# Nanobody design against a Derxia translational machinery protein

The target is a translational machinery protein from Derxia.

Target sequence: MTTFHAVVWLDHAQAHVLHFDADAADATHLKLRGKHARHPQQSDVNAFFADVGNALEDASEVLVTGSSGAAADFAAWARGHRPVLEKKIVGVETLAQPTDNQLVAHARKAFVKLDRFNGTPTPS

Starting nanobody, numbered sequentially along the chain: QVQLQESGGGLVQAGGSLRLSCAASGNTLSNYAAGWYRQAPGKEREFVAGIDGGLTLYADSVKGRFTISRDNAKNTVYLQMNSLKPEDTAVYYCAAVDMALGRHYWGQGTQVTVSS

All structures and outcomes here are predicted rather than measured, and real binding may differ.

## Variant 1: G35H, G54P

G35H with G54P leaves the nanobody a far weaker predicted binder. In the starting design, G35 in CDR1 grazes target F117, and G54 in CDR2 lies lightly against target V92, E93 and T94. The variant cannot be placed reliably on the target. Histidine may crowd F117 or proline may distort the loop, but the two effects cannot be separated.

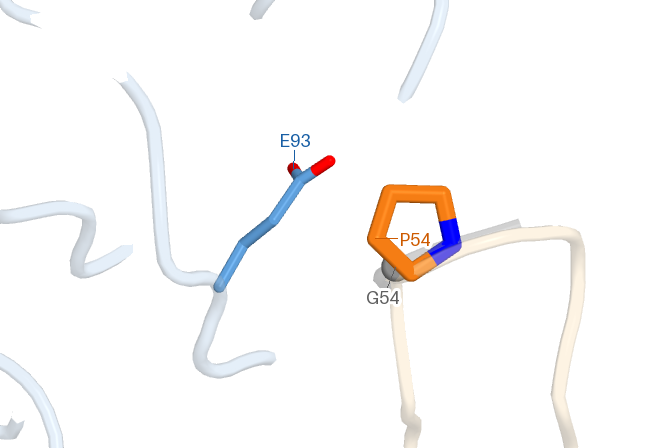
G54P beside target E93, overlaid on the starting pose, with the old residue gray, the new one orange and the target blue. In every panel, a dashed line is a polar contact in that particular model; the text goes by what most predictions agree on, which may be fewer bonds.

## Variant 2: G35F, H104Q

Should G35F and H104Q be adopted, the target is expected to be held far more weakly. Binder position 35 again receives a ring next to target F117, while CDR3 gives up the histidine that rests against target P121. No dependable complex emerges. Crowding at 35 would fit both results so far, and the starting design remains the current lead.

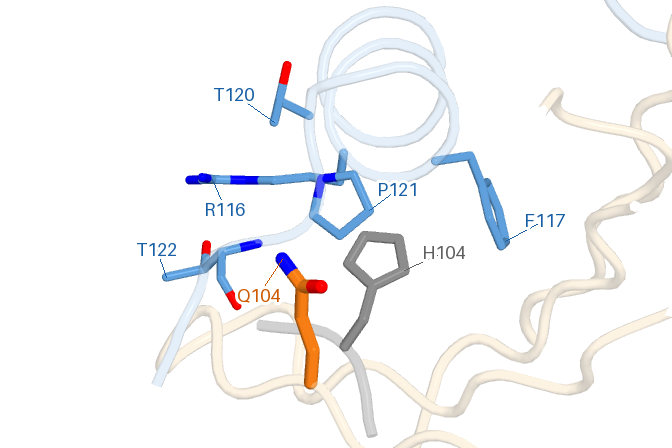
H104Q overlaid on the starting pose, near target R116, F117 and P121.

## Variant 3: D52E, A100W

Here D52E and A100W are examined, and predicted binding is diminished. In the current lead, D52 in CDR2 forms a salt bridge with target K113, and A100 in CDR3 just reaches target R116. The variant's placement is uncertain. Glutamate keeps the charge, so its extra length or the bulk of tryptophan may be responsible.

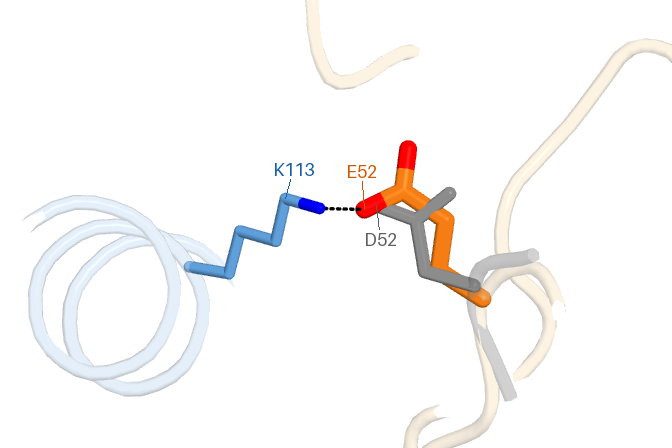
D52E with target K113.

## Variant 4: A33G, G54T, T56L

Our model estimates that A33G, G54T and T56L together boost binding. In CDR2, T54 hydrogen-bonds to target E93 and packs against it, where glycine hardly made contact. Binder L56 keeps the backbone-to-backbone hydrogen bond with target V92 and adds packing against that valine, a natural partner for leucine. In CDR1, G33 gives up most of alanine's contact with target F117.

Elsewhere, binder L55 gains contact with target K113 and binder V97 with target R116, although binder D60 comes near the like-charged target E86. The CDR2 gains plausibly outweigh the costs, but no mutation is tested alone. All three carry forward into the current lead.

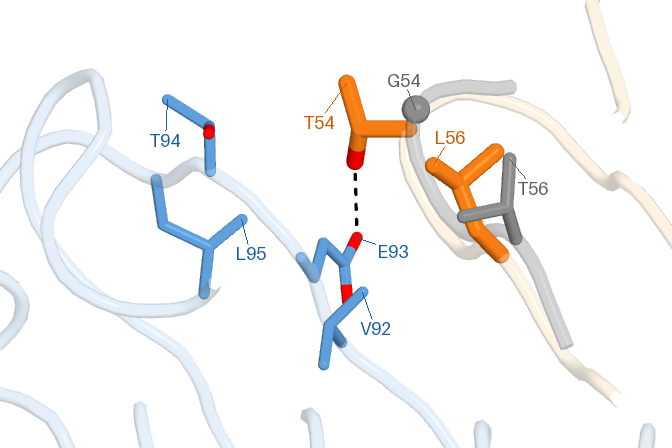
T56L and G54T alongside target V92, E93, T94 and L95.

## Variant 5: G50Y, Y58M, M99Q

Compared with the current lead, the binder carrying G50Y, Y58M and M99Q shows a large loss of predicted affinity. In the lead's CDR2, G50 brushes target F117 and Y58 brushes target V90. M99 in CDR3 lies against target K113, R116 and F117. No reliable arrangement is found for the variant; tyrosine may not fit at 50, and polar glutamine may cover the target's ring less well than methionine.

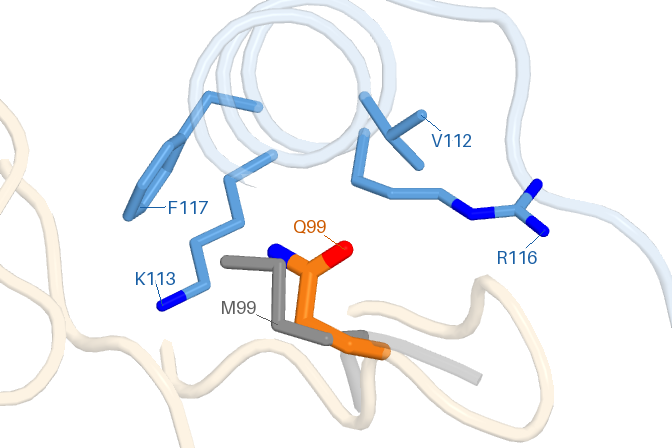
M99Q overlaid on the lead's pose, near target K113, R116 and F117.

## Variant 6: L56P, L57Q, L101Y

As long as L56P, L57Q and L101Y are included, the binder is expected to fall far short of the current lead. Proline has no backbone NH and could disrupt the pairing of binder position 56 with target V92. Its CDR2 neighbour L57 covers target L114 and F117 in the lead, while L101 in CDR3 only skims target R116 and T122. Disruption of CDR2 is plausible, though there is no trustworthy complex to confirm it.

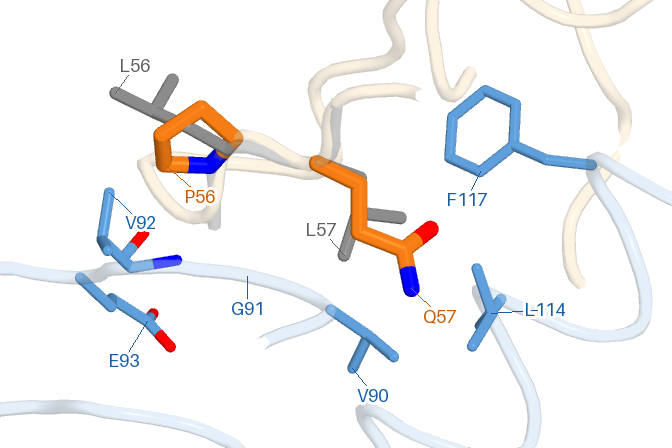
L57Q and L56P overlaid on the lead's pose, near target V90, V92, L114 and F117.

## Variant 7: Y58E, M99Y, G102Y

Y58E, M99Y and G102Y leave the nanobody a weaker binder in the prediction. Binder Y99 still meets target K113 and R116 but loses methionine's packing on F117, and the backbone hydrogen bonds from binder positions 99 and 100 to target R116 disappear. Y102 in CDR3 adds packing on that arginine, apparently too little to compensate. Binder E58, like the tyrosine before it, scarcely reaches target V90.

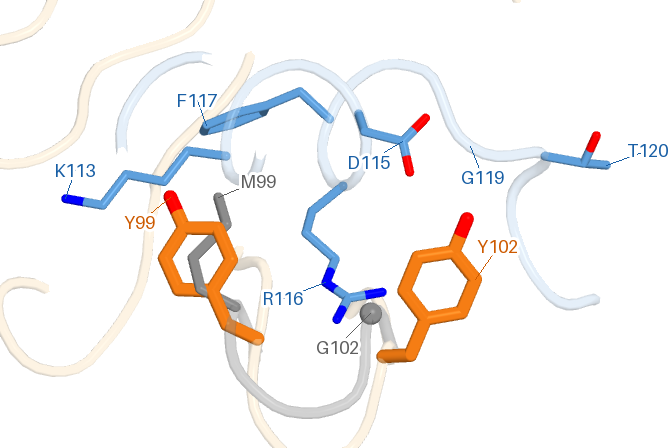
M99Y and G102Y near target K113, R116 and F117.

## Variant 8: A34V, A100T

Should A34V and A100T be adopted, the target is predicted to be held about as tightly. V34 in CDR1 stays at the fringe of target F117, as alanine does. Binder T100 keeps the hydrogen bond to target R116, which uses the binder's backbone and so can survive a change of side chain. Neither mutation is carried forward.

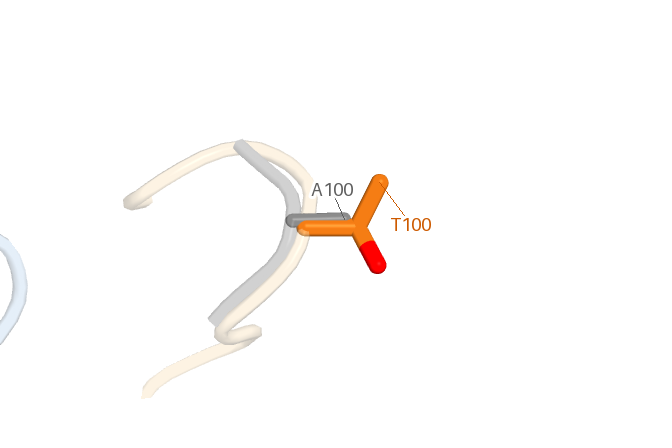
A100T, with no target residue close enough to be drawn.

## Variant 9: G33Y, I51L, L101I

Here G33Y, I51L and L101I are examined, and modelled binding is greatly diminished. In the current lead, G33 and CDR2 residue I51 lie at the edge of target F117, and binder L101 makes only glancing contacts. The variant has no convincing placement. Glycine to tyrosine is the most drastic change and may crowd the target's ring, though the other two could contribute.

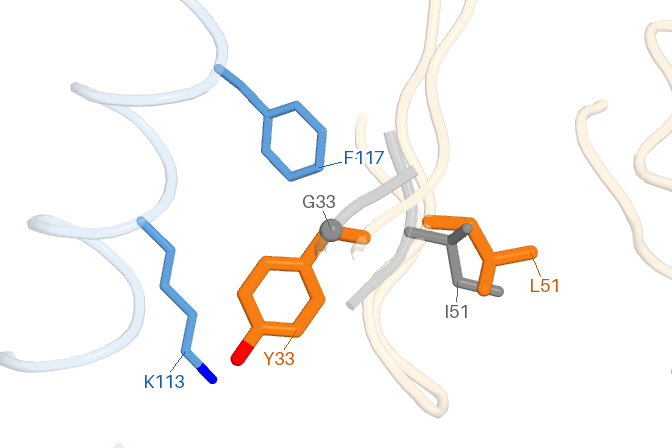
G33Y and I51L with target K113 and F117.

## Variant 10: G35D, V97L, G102T

Our model estimates that G35D, V97L and G102T sharply diminish binding. In the lead, V97 in CDR3 sits against target R116 and F117, and binder G102 grazes target R116 and P121. The new contacts are unresolved, but aspartate may bury a charge beside F117, and leucine may overfill valine's space. Every replacement of binder G35 so far accompanies a large predicted loss, always alongside other mutations.

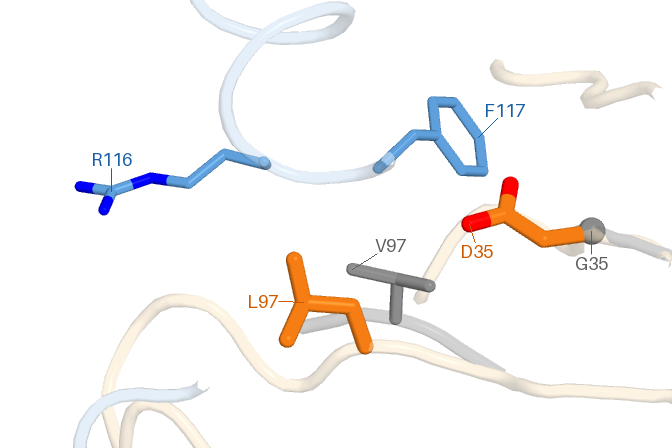
V97L and G35D overlaid on the lead's pose, with target R116 and F117.

## Variant 11: L55F

Compared with the current lead, the binder carrying L55F shows a loss of computed affinity. Leucine at this CDR2 position nestles against target E93, A110 and K113, whereas phenylalanine keeps only the last two. Binder T54 also loses its hydrogen bond and packing with target E93, and binder L56 loses its backbone bond to target V92. The larger, rigid ring seems to displace the neighbouring residues from the target strand.

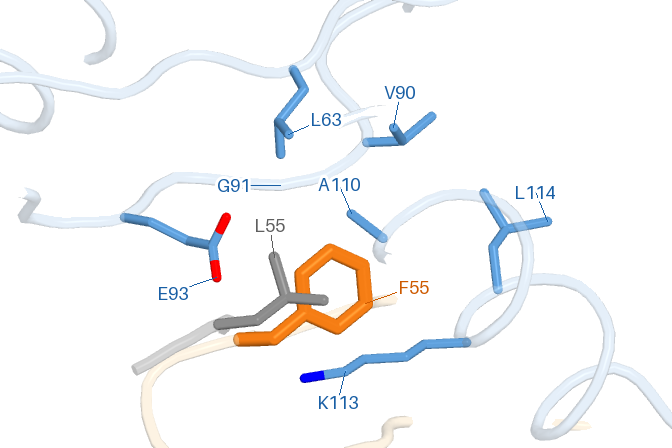
L55F among target L63, E93, A110, K113 and L114.

## Variant 12: T54E, L55Y

With T54E and L55Y included, the binder is expected to trail the current lead by a wide margin. No dependable binding geometry is found. Glutamate replaces the hydroxyl-bearing partner of target E93 with a like charge, which probably repels it. Tyrosine at binder position 55 may repeat the difficulty seen with phenylalanine.

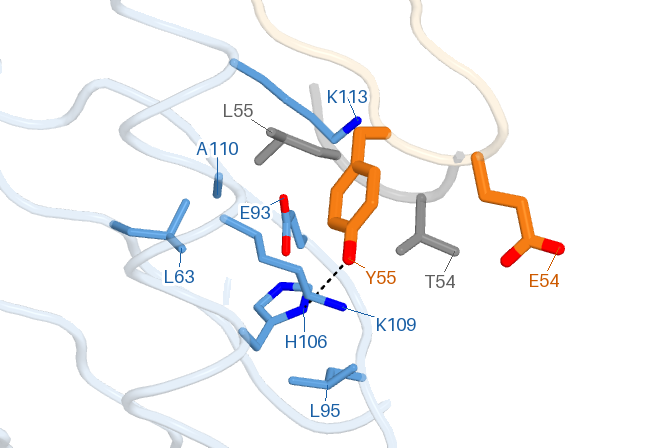
L55Y and T54E near target E93, A110 and K113.

## Variant 13: A34L, D52K, H104E

A34L, D52K and H104E leave the nanobody a much weaker predicted binder. D52K swaps the salt-bridge partner of target K113 for another positive charge, a likely source of repulsion. In the current lead, binder H104 hydrogen-bonds to the backbone of target F117, which binder A34 only brushes. Without a reliable structure of the variant, each mutation's share remains unclear.

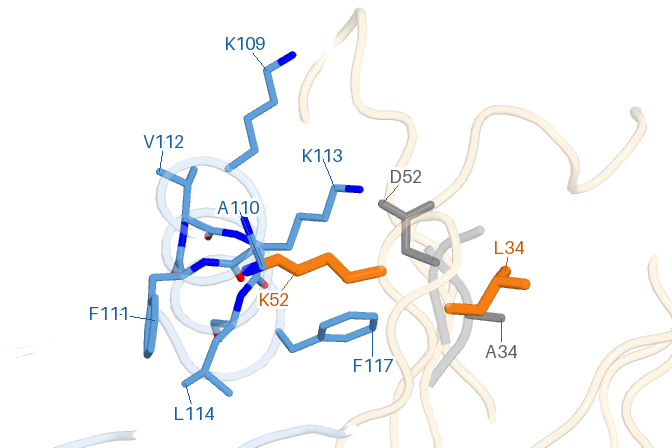
D52K and A34L overlaid on the lead's pose, near target K113, L114 and F117.

## Variant 14: G50N

Should G50N be adopted, the modelled hold on the target will be far weaker. Binder G50 makes minimal contact with target F117, yet this mutation alone leaves no credible complex. Together with the G50Y variant, it suggests that glycine leaves room for the target's ring or permits a necessary backbone shape. A residue with little contact is not necessarily free to change.

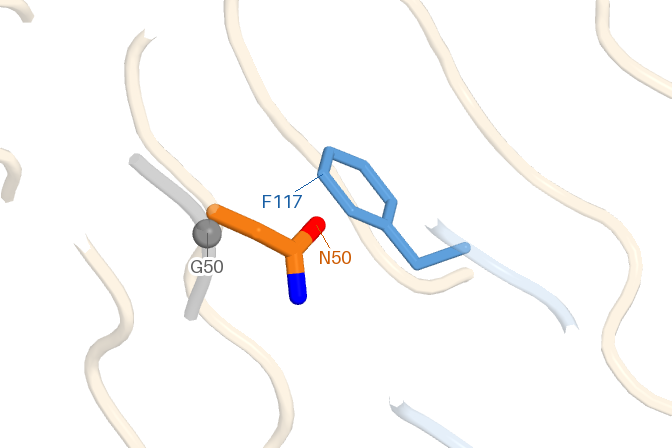
G50N beside target F117.

## Variant 15: L55I, M99W

Here L55I and M99W are examined, and predicted binding falls steeply. Both original binder residues lean on target K113, with L55 also meeting target E93 and A110, and M99 meeting target R116 and F117. The variant's contacts cannot be assigned. Isoleucine branches nearer the backbone and tryptophan is bulky and rigid, so either may spoil the fit despite being hydrophobic.

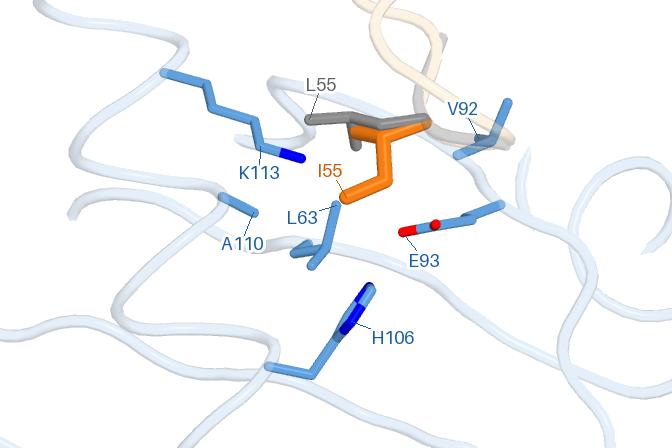
L55I overlaid on the lead's pose, near target E93, A110 and K113.

## Variant 16: A34Y, A100Q

Our model estimates that A34Y and A100Q boost binding. The local contacts do not explain this: binder Y34 still only grazes target F117, and binder Q100 loses alanine's backbone hydrogen bond to target R116. Elsewhere, binder Y58 gains a backbone-to-backbone bond with target V90, perhaps through a small shift in seating. Both mutations join the current lead.

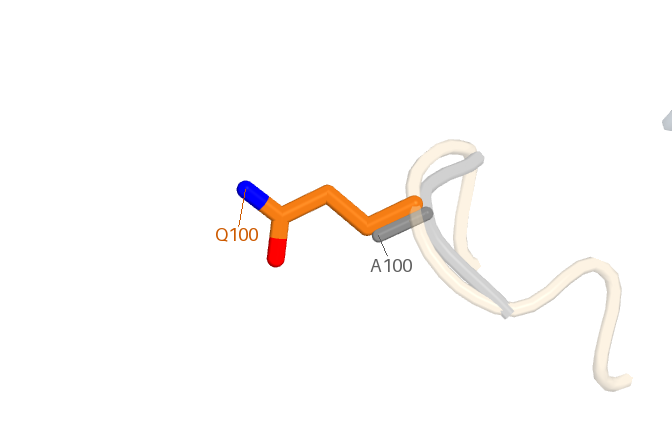
A100Q, with no target residue near enough to be shown.

## Variant 17: L57T

Compared with the current lead, the binder carrying L57T shows a large gain in predicted affinity. Threonine at this CDR2 position preserves leucine's packing on target L114 and F117 and adds a hydrogen bond to the backbone of target V90. Its compact pairing of methyl and hydroxyl appears to suit a spot where nonpolar side chains meet exposed backbone.

Nearby, binder T54 leaves target E93 to pack against target T94 and bond to its backbone, and binder L55 trades target A110 for L114. The mutation is kept.

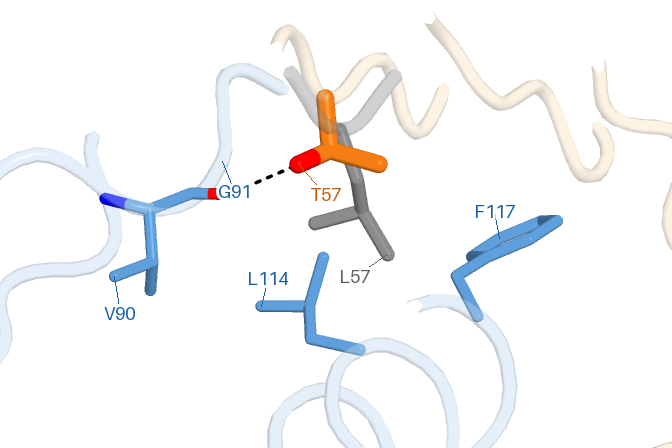
L57T with target V90, G91, L114 and F117.

## The final design

Variant 17 is the best design overall, carrying A33G, A34Y, G54T, T56L, L57T and A100Q. It is predicted to bind far better than the start, with a confidently modelled interface.

Final sequence: QVQLQESGGGLVQAGGSLRLSCAASGNTLSNYGYGWYRQAPGKEREFVAGIDGTLLTYADSVKGRFTISRDNAKNTVYLQMNSLKPEDTAVYYCAAVDMQLGRHYWGQGTQVTVSS

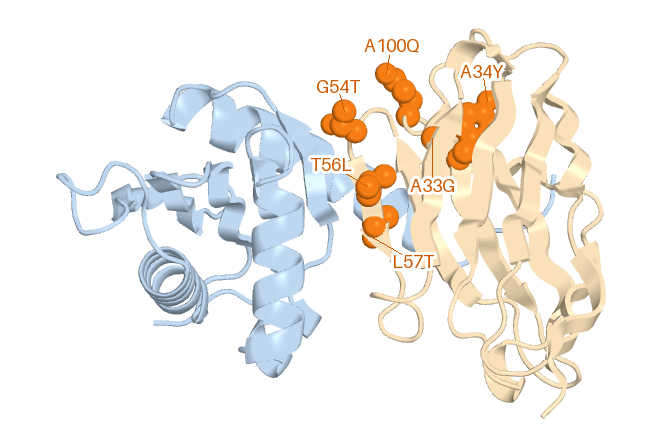
The final complex, with the target pale blue, the binder pale orange and side chains that differ from the start as orange spheres.

## What this target wants from a binder

The predictions favor a CDR2 that hydrogen-bonds along the target backbone from V90 to T94. Binder T54 bonds to target T94, the backbone of binder L56 to target V92, and binder T57 to target V90. Threonine at 57 is the only improvement isolated by a single mutation. Leucine is preferred at binder position 55, against target E93, K113 and L114, and aspartate at 52, paired with target K113.

They also favor a close, uncrowded fit around target F117. Binder F47, T57, V97 and M99 supply nonpolar packing, framework Y37 bonds to its backbone, and glycines at 33, 35 and 50 probably leave it room. In the final complex, the backbones of binder M99 and Q100 both bond to target R116, and framework K63 forms a salt bridge with target E86. The framework contacts are untested by mutation.

The predictions most clearly disfavor asparagine at binder position 50 and phenylalanine at 55. With less certainty, because the mutations come in groups, they argue against rings at 33, 35, 50 or 99, proline at 54 or 56, and like charges facing target K113 or E93.